A tryptophan on a loop of the target, a DUF6303 family protein from Streptomyces, lies against both the framework and the second binding loop (CDR2) of the starting nanobody. Nothing here has been assayed: every structure and every effect on binding is a model's prediction.

Target sequence: MTYEARMVTRFTGLWSLYIVTDSQWVSDWPAFDFARASAPNWAERMEALASLGYEPVNPEADWEWLELSEPDDYRVRLLARFPVQPLTSGAES

Starting nanobody sequence: QVQLVESGGGLVQPRGSLRLSCAASGFTLIPFYMSWYRQAPGKEREMVSTILLITGITNYSDSVKGRFTISRDNAKNTVYLHMNSLKPEDTAVYYCNAKSSYGNPWGQGTQVTVSS

Here is the predicted structure of the unmutated complex.
């Protein structure tokens, strides 16, 4: 199964990550707080994914970066997204 | 200490409207998700609506789609449940729940009664 990891800043500018899964409820999607303003590097992203039970579908692929625009919010927010899958060794039991 | 406080419940006629509020306090970081659940007498608690606070992505149960709208006010750390076209089967205690790095607290609930 292929899911999508998304990194985005909170309203405060601190980075977080969540995984879009096939659950009917958004609140079932796993989430992780980096809790800092600097964008996580590759190793930090992989560590966060592993802590949630996920790994890249393609570890050589780049994250896709998008701008988030909202009419009433003058702050520019970036969202990064990346294909992930459950970890094969621990997550499948 | 993290807290959620619901308000806005009451007695309303069928096809009427209400707005529930859930105010969050005591969080160092705002929750990832905030959700409305309800529990009618003799029934299990069920999810009604949820929102991912950082992006505004929302969900609704099939029983409330098109009638209820969840919204947020990030400046006030508050979510709302706008309930329209209310039916007697919407009668329940409505609970707010948060999912965060600091725990998953529940509010105390607010009663909504739709008279038949």
């Amino acid at each position: 199964m292929t899911y999508e990891a998304r990194m985005v800043t909170r309203f405060t500018g601190l980075w977080s990550l969540y995984i879009v899964t096939d659950s009917q409820w958004v609140s079932d999607w796993p989430a992780f707080d980096f809790a800092r303003a600097s964008a996580p590097n590759w190793a930090e992203r992989m560590e966060a994914l592993a802590s949630l039970g996920y790994e890249p579908v393609n570890p050589e692929a780049d994250w896709e970066w998008l701008e988030l625009s909202e009419p009433d919010d003058y702050r520019v927010r970036l969202l990064a997204r990346f294909p992930v899958q459950p970890l094969t060794s621990g997550a499948e039991s | 200490q993290v807290q959620l406080v619901e308000s806005g419940g009451g007695l309303v006629q069928p096809r009427g409207s209400l707005r529930l509020s859930c105010a969050a306090s005591g969080f160092t970081l705002i929750p990832f998700y905030m959700s409305w659940y309800r529990q009618a007498p003799g029934k299990e608690r069920e999810m009604v609506s949820t929102i991912l606070l950082i992006t505004g992505i929302t969900n609704y149960s099939d029983s409330v789609k098109g009638r209820f709208t969840i919204s947020r006010d990030n400046a006030k750390n508050t979510v709302y449940l706008h309930m329209n076209s209310l039916k007697p089967e919407d009668t329940a205690v409505y609970y707010c729940n948060a999912k965060s790095s600091y725990g998953n607290p529940w509010g105390q609930g607010t009663q909504v009664t739709v008279s038949s």

Residues are numbered sequentially along each chain, without an antibody numbering scheme. The tryptophan is Trp25, and the target's chain continues through Val26, Ser27 and Trp29, all touched by the binder. Beside them, target strands present Val8, Arg10 and Tyr18 to CDR2, and Ala31, Phe32 and Asp33 to CDR1. Each round alters the template, meaning the best design so far, and is judged against it.

Round 1 makes the change Asn59→Val in CDR2, and the predicted interaction with the target suffers greatly. The asparagine rests against the target's Trp25 and Val26 and hydrogen-bonds to the Val26 backbone. Valine's side chain cannot form that bond, which may be why the variant has no reliable placement on the target.

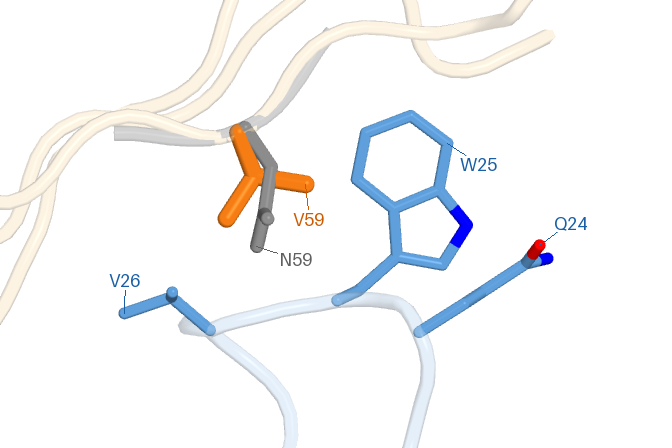
Asn59→Val overlaid on the template's pose, with the old side chain gray, the new one orange, and target Gln24, Trp25 and Val26 blue. Throughout, dashed lines are the polar contacts of just the one model drawn; the discussion ignores those that don't recur across predictions.

In round 2, swap in Phe32→Tyr and the nanobody ends up a far weaker predicted binder. The binder's Phe32 lies along the target's Ala31, Phe32 and Asp33. Tyrosine adds only a hydroxyl, which may lack room or a partner, but the modelled complex is too uncertain to show a cause.

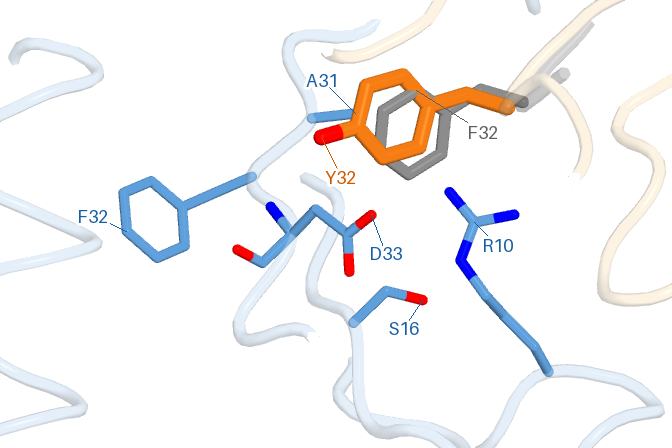
Binder Phe32→Tyr beside target Arg10, Ala31, Phe32 and Asp33.

For predicted binding, round 3's Asn59→Ile is severely detrimental. Isoleucine offers more hydrocarbon than valine to the target's Trp25 and Val26, yet again no convincing complex emerges. Extra nonpolar surface apparently cannot replace the amide's hydrogen bond.

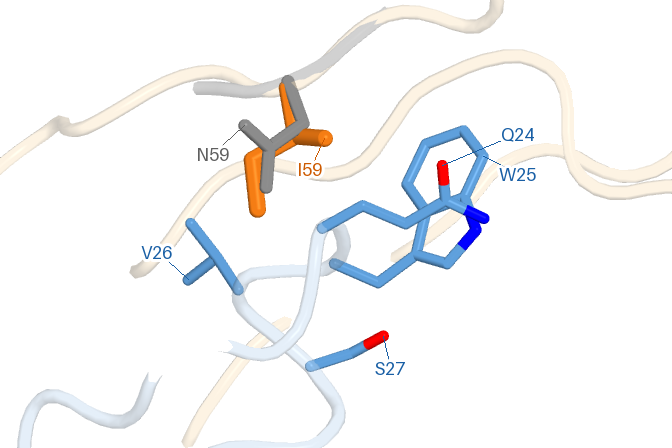
Asn59→Ile overlaid on the template's pose, near target Trp25, Val26 and Ser27.

Round 4 tries Thr50→Val in CDR2, and the modelled interaction suffers. Valine has nearly threonine's shape and touches the same target residues, Trp25, Val26 and Ser27. Nearby, the binder's Asn59 loses its packing against Val26 and gains a hydrogen bond to the target's Gln24 backbone. The threonine hydroxyl may therefore help to seat this region.

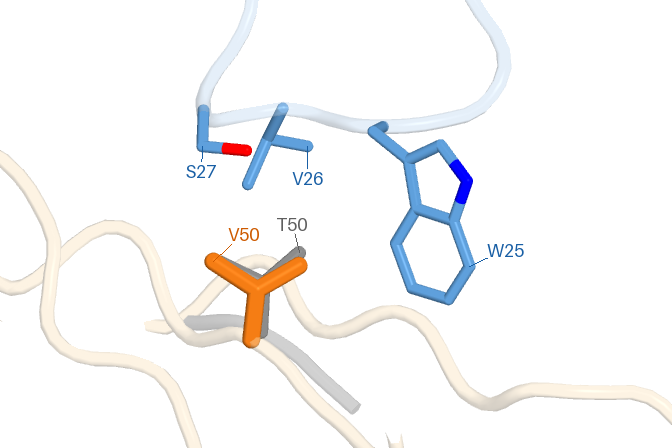
Thr50→Val with target Trp25, Val26 and Ser27.

Put in Thr50→Phe for round 5 and the design is expected to bind much more weakly. Threonine fits against the target's Trp25 to Ser27 stretch, whereas the variant cannot be placed with confidence. An aromatic ring is probably too large for this space.

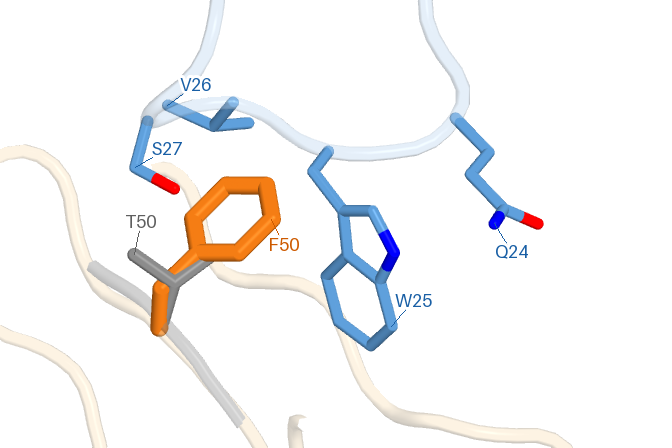
Thr50→Phe superposed on the template's pose, with target Gln24 through Ser27.

Round 6 combines Leu29→Lys/Ile57→Thr, a pair that is strongly detrimental to computed binding. In the template, Leu29 of CDR1 touches the target's Arg10, Leu14 and Ala35, while Ile57 of CDR2 leans on its Trp29. The variant's position is unresolved. A positive charge near Arg10 or reduced nonpolar cover for Trp29 could each be responsible.

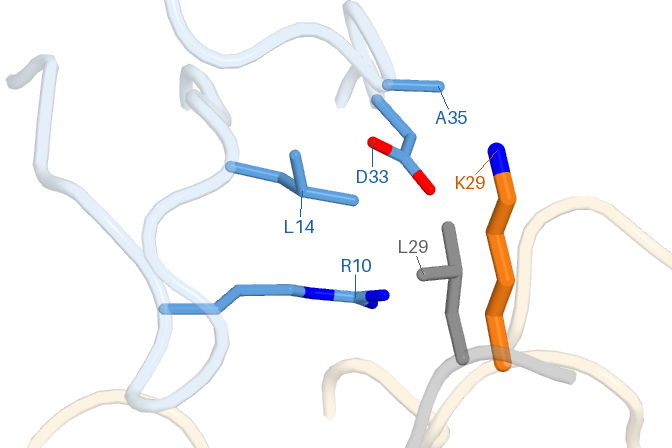
Leu29→Lys among target Arg10, Leu14, Asp33 and Ala35.

With Ile57→Gln in round 7, the predicted interaction suffers. Glutamine keeps the contact with the target's Trp29 and also reaches Val26, as the binder's Leu52 now does. Binder Asn59 again trades its packing against Val26 for a bond to the target's Gln24 backbone. That shift, or a polar amide against the indole ring, may outweigh the added contacts.

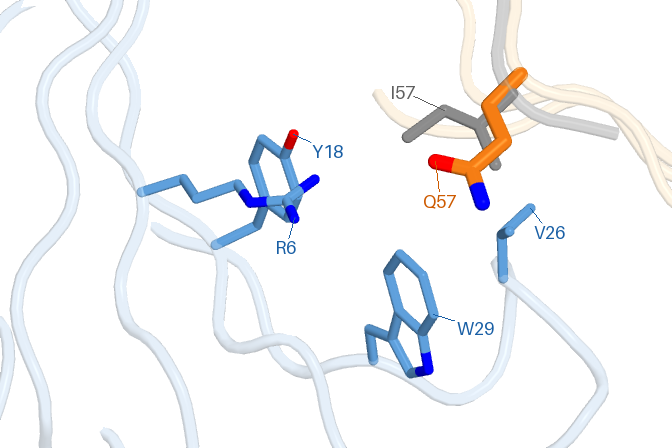
Ile57→Gln with target Arg6, Tyr18, Val26 and Trp29.

Introduce Ile54→Ser in round 8 and the nanobody becomes a stronger predicted binder. This CDR2 position gives up its packing against the target's Val8, Arg10 and Tyr18, while its backbone still hydrogen-bonds to target Arg77. The gains appear in CDR1: Ile30 now rests against the target's Arg10 and Phe11, and the backbone of binder Pro31 bonds to Arg10, although binder Leu29 loses touch with that arginine. Removing the branched isoleucine may let the neighboring loop settle more favorably. This variant becomes the template.

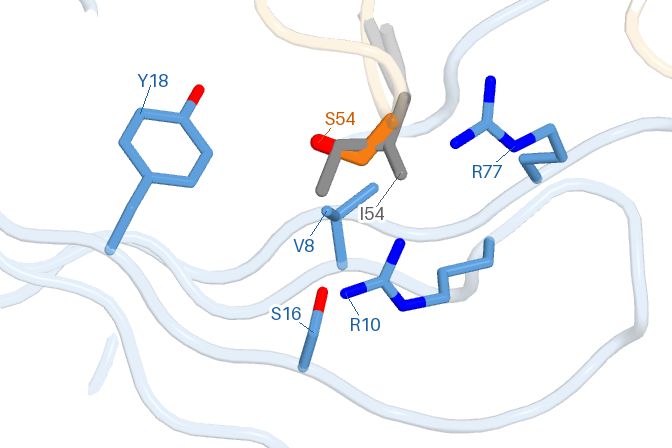
Ile54→Ser with target Val8, Arg10, Tyr18 and Arg77.

For modelled binding, Tyr33→Met in round 9 is highly detrimental. This CDR1 tyrosine lies against the target's Val26, Ser27 and Trp29 and hydrogen-bonds to the backbones of Val26 and Trp29. Methionine has neither the ring nor the hydroxyl, a likely reason that no dependable binding arrangement appears.

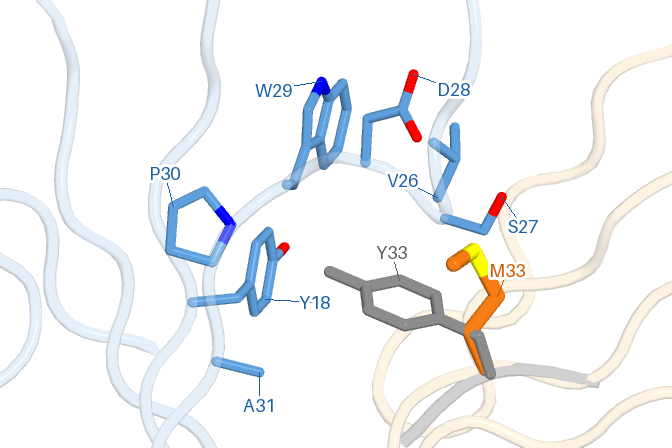
Tyr33→Met overlaid on the template's pose, with target Tyr18 and Val26 through Ala31.

Round 10 pairs Ile57→Lys/Ser101→Asn, and the computed interaction suffers badly. Ile57 had covered the target's Trp29, while Ser101 in CDR3 only grazed its Asp33. The new contacts cannot be read reliably. Losing the nonpolar isoleucine is a plausible cost, given round 7, but the two changes cannot be separated.

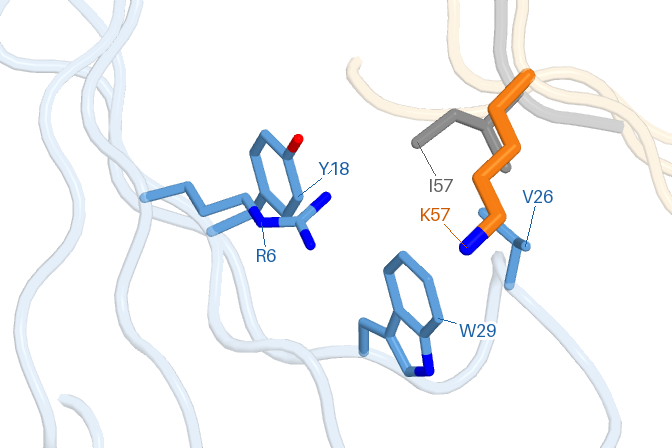
Ile57→Lys superposed on the template's pose, near target Arg6, Tyr18, Val26 and Trp29.

Swap in Asn59→Met for round 11 and predicted binding ends up far weaker, with no well-defined complex. Methionine is flexible and unbranched, so branching alone is unlikely to explain the results with valine and isoleucine. All three lack the amide that bonds to the target's Val26 backbone.

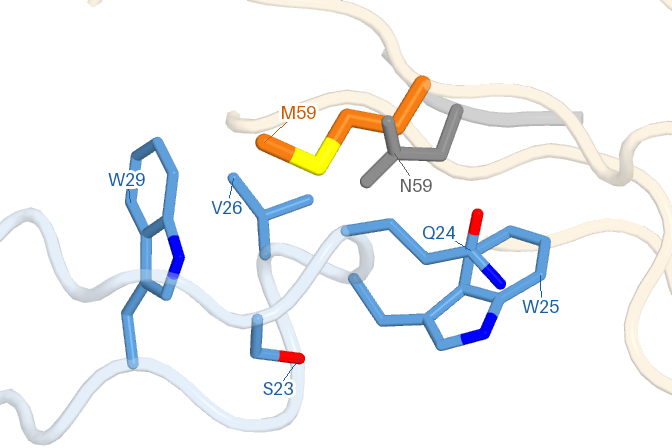
Asn59→Met with target Gln24, Trp25, Val26 and Trp29.

In round 12, Tyr33→Arg is very detrimental to expected binding. Arginine can donate hydrogen bonds, yet the variant finds no secure position. The target surface around Val26 and Trp29 seems to need the rigid ring of tyrosine along with its donor group.

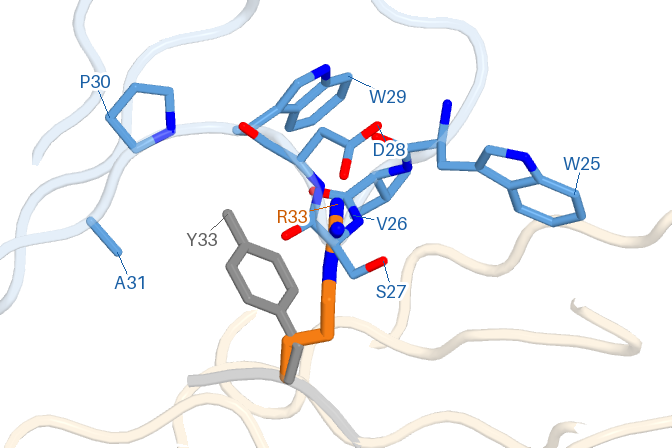
Tyr33→Arg overlaid on the template's pose, with target Trp25 through Ala31.

Round 13 brings Ile30→Pro/Phe32→His to CDR1, and the predicted interaction benefits. Proline keeps the backbone hydrogen bond to the target's Arg10 and the contact with Phe11, though it no longer packs against the arginine. Histidine still lies along the target's Ala31, Phe32 and Asp33, and adds a hydrogen bond to Asp33. Binder Ser101 also bonds to that aspartate, and binder Thr50 gains contact with target Val26. Proline may stiffen the loop while histidine gives the carboxylate a partner, but the credit belongs to the pair. Both enter the template.

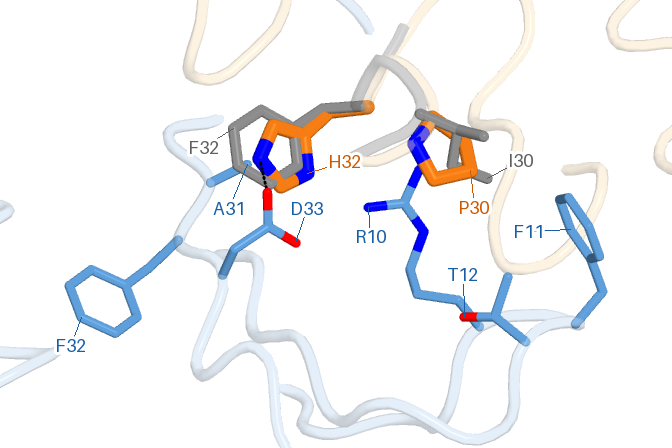
Binder Ile30→Pro/Phe32→His with target Arg10, Phe11, Ala31, Phe32 and Asp33.

Repeat Tyr33→Arg on this template in round 14 and the nanobody is again predicted to bind far more weakly. Tyrosine still holds the target's Val26, Ser27 and Trp29, and the arginine variant has no trustworthy fit. The revised neighbors in CDR1 apparently cannot compensate.

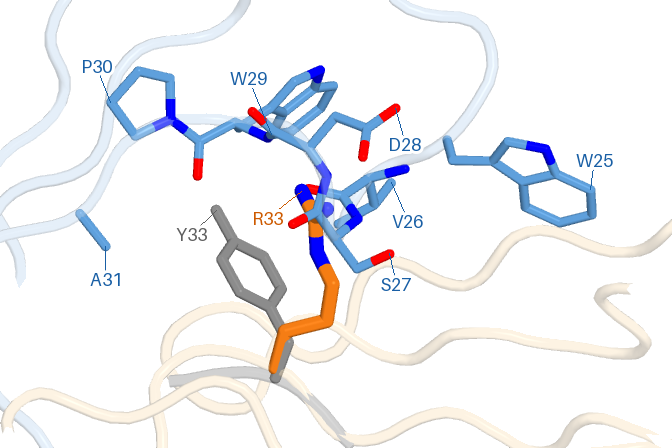
Tyr33→Arg superposed on the template's pose, beside target Val26, Ser27, Asp28 and Trp29.

For computed binding, round 15's Thr55→Met is beneficial. Threonine at this CDR2 position touches the target's Val8 and Tyr18. Methionine keeps both and extends to its Leu68 and Leu79. A long, flexible, nonpolar side chain seems well suited to this hydrophobic patch on the strands, and Met55 is carried forward.

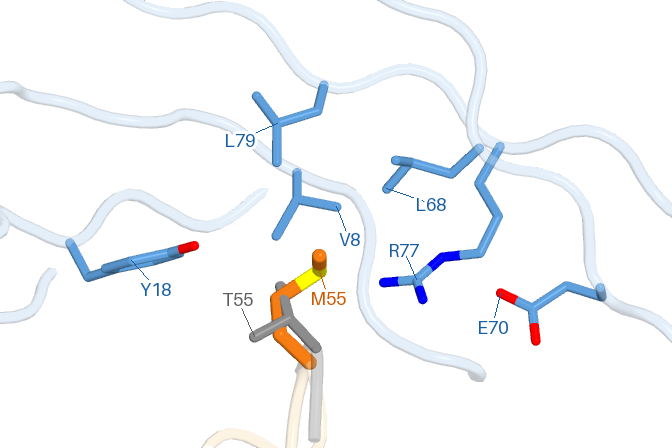
Thr55→Met with target Val8, Tyr18, Leu68 and Leu79.

Round 16 tests Tyr33→Pro/Asn59→Thr, and the modelled interaction suffers heavily. Both original side chains hydrogen-bond to the target's backbone, at Trp29 and Val26 respectively. Proline cannot stand in for the tyrosine hydroxyl, and threonine may be too short to replace the amide. With no credible complex, the share of each change is unknown.

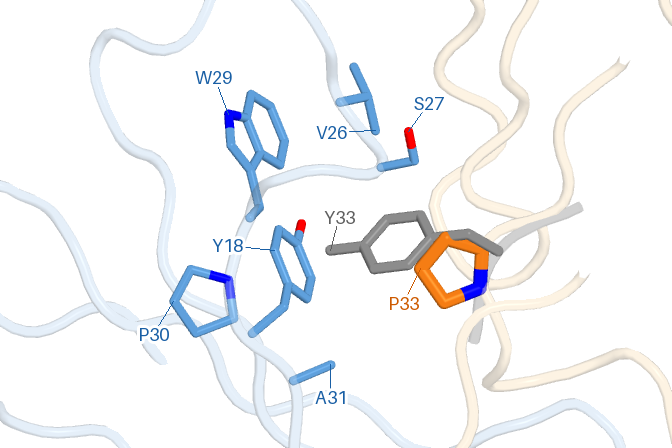
Tyr33→Pro overlaid on the template's pose, near target Tyr18, Val26, Ser27 and Trp29.

Substitute Thr50→Leu/Ser54→Pro in round 17 and the result is a much weaker predicted binder, of uncertain placement. Leucine may crowd the target's Trp25 to Ser27 stretch, where threonine fits. Proline restricts the backbone and could disturb the hydrogen bond from position 54 to target Arg77. Either or both could account for the loss.

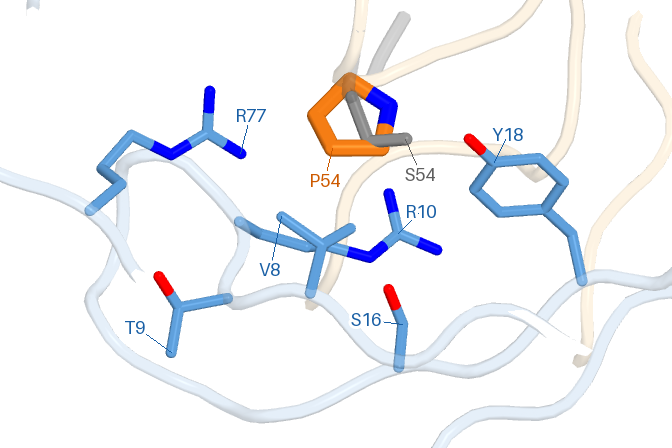
Ser54→Pro superposed on the template's pose, with target Val8, Arg10, Tyr18 and Arg77.

In round 18, His32→Phe/Met55→Ala is detrimental to predicted binding. Phenylalanine retains histidine's packing and adds the target's Arg10, and binder Leu29 picks up target Ala35. However, the hydrogen bonds to target Asp33 from positions 32 and 101 both disappear. Alanine reaches only the target's Tyr18, abandoning Val8, Leu68 and Leu79. Both the polar and the nonpolar losses may contribute.

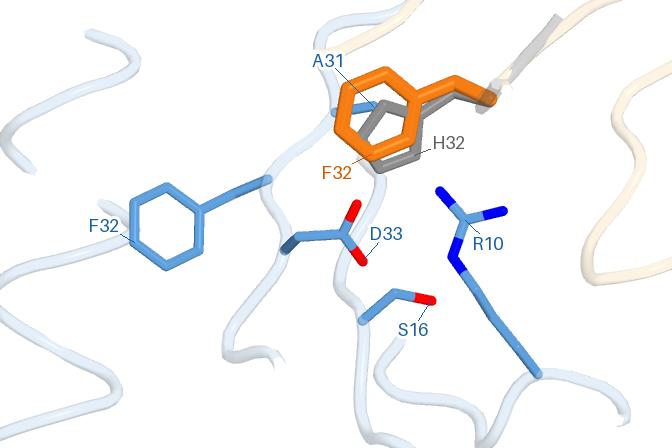
Binder His32→Phe with target Arg10, Ala31, Phe32 and Asp33.

Round 19 makes Ser54→Tyr, and the expected interaction is essentially unaffected. Tyrosine keeps the backbone bond to the target's Arg77 and lies against its Val8, Arg10, Ser16 and Tyr18. Meanwhile, packing is lost between binder His32 and target Asp33, and between binder Thr50 and target Trp25, so gains and losses may cancel. Since a large ring is tolerated, size alone probably does not explain serine's advantage over isoleucine. The template keeps Ser54.

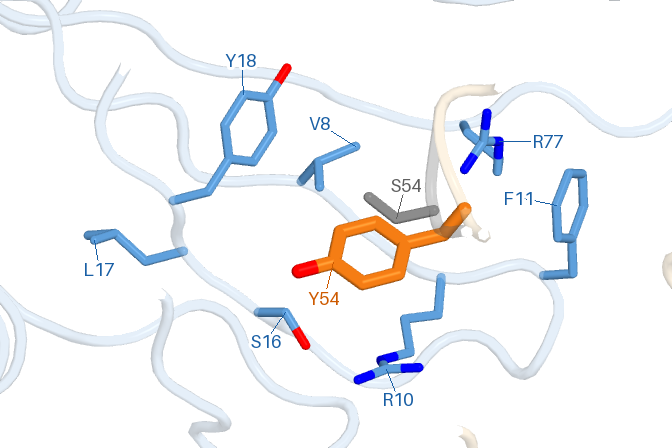
Ser54→Tyr with target Val8, Arg10, Ser16, Tyr18 and Arg77.

The best design is thus the template from round 15, carrying Ile30→Pro/Phe32→His/Ile54→Ser/Thr55→Met. It is predicted to bind far better than the starting nanobody, and its interface is modelled with confidence.

Final sequence: QVQLVESGGGLVQPRGSLRLSCAASGFTLPPHYMSWYRQAPGKEREMVSTILLSMGITNYSDSVKGRFTISRDNAKNTVYLHMNSLKPEDTAVYYCNAKSSYGNPWGQGTQVTVSS

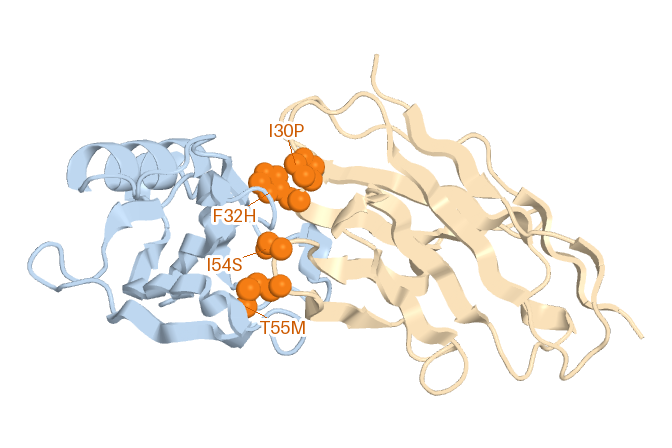
The whole final complex, with the target pale blue, the binder pale orange, and side chains that differ from the start as orange spheres.

The predictions favor a binder that holds the target's Trp25 to Trp29 stretch through both packing and hydrogen bonds to its backbone. On the binder, this means the ring and hydroxyl of Tyr33, the amide of Asn59, a small polar Thr50 and a nonpolar Ile57. Across the target's strands, they favor a long hydrophobic side chain at binder position 55, reaching Leu68 and Leu79. They also favor binder Pro30 together with His32, whose ring offers a hydrogen bond to target Asp33 while the CDR1 backbone engages target Arg10. Binder position 54 meets target Arg77 through its backbone, and serine or tyrosine serves about equally there.

The single changes to avoid in the binder are nonpolar replacements for Asn59, flexible chains in place of Tyr33, valine or phenylalanine at 50, tyrosine at 32 and glutamine at 57. Lysine at 29 or 57 and proline at 33 or 54 are also suspect, though they appear only in pairs. Added contacts seem to help most when the existing hydrogen bonds and the packing around them stay in place.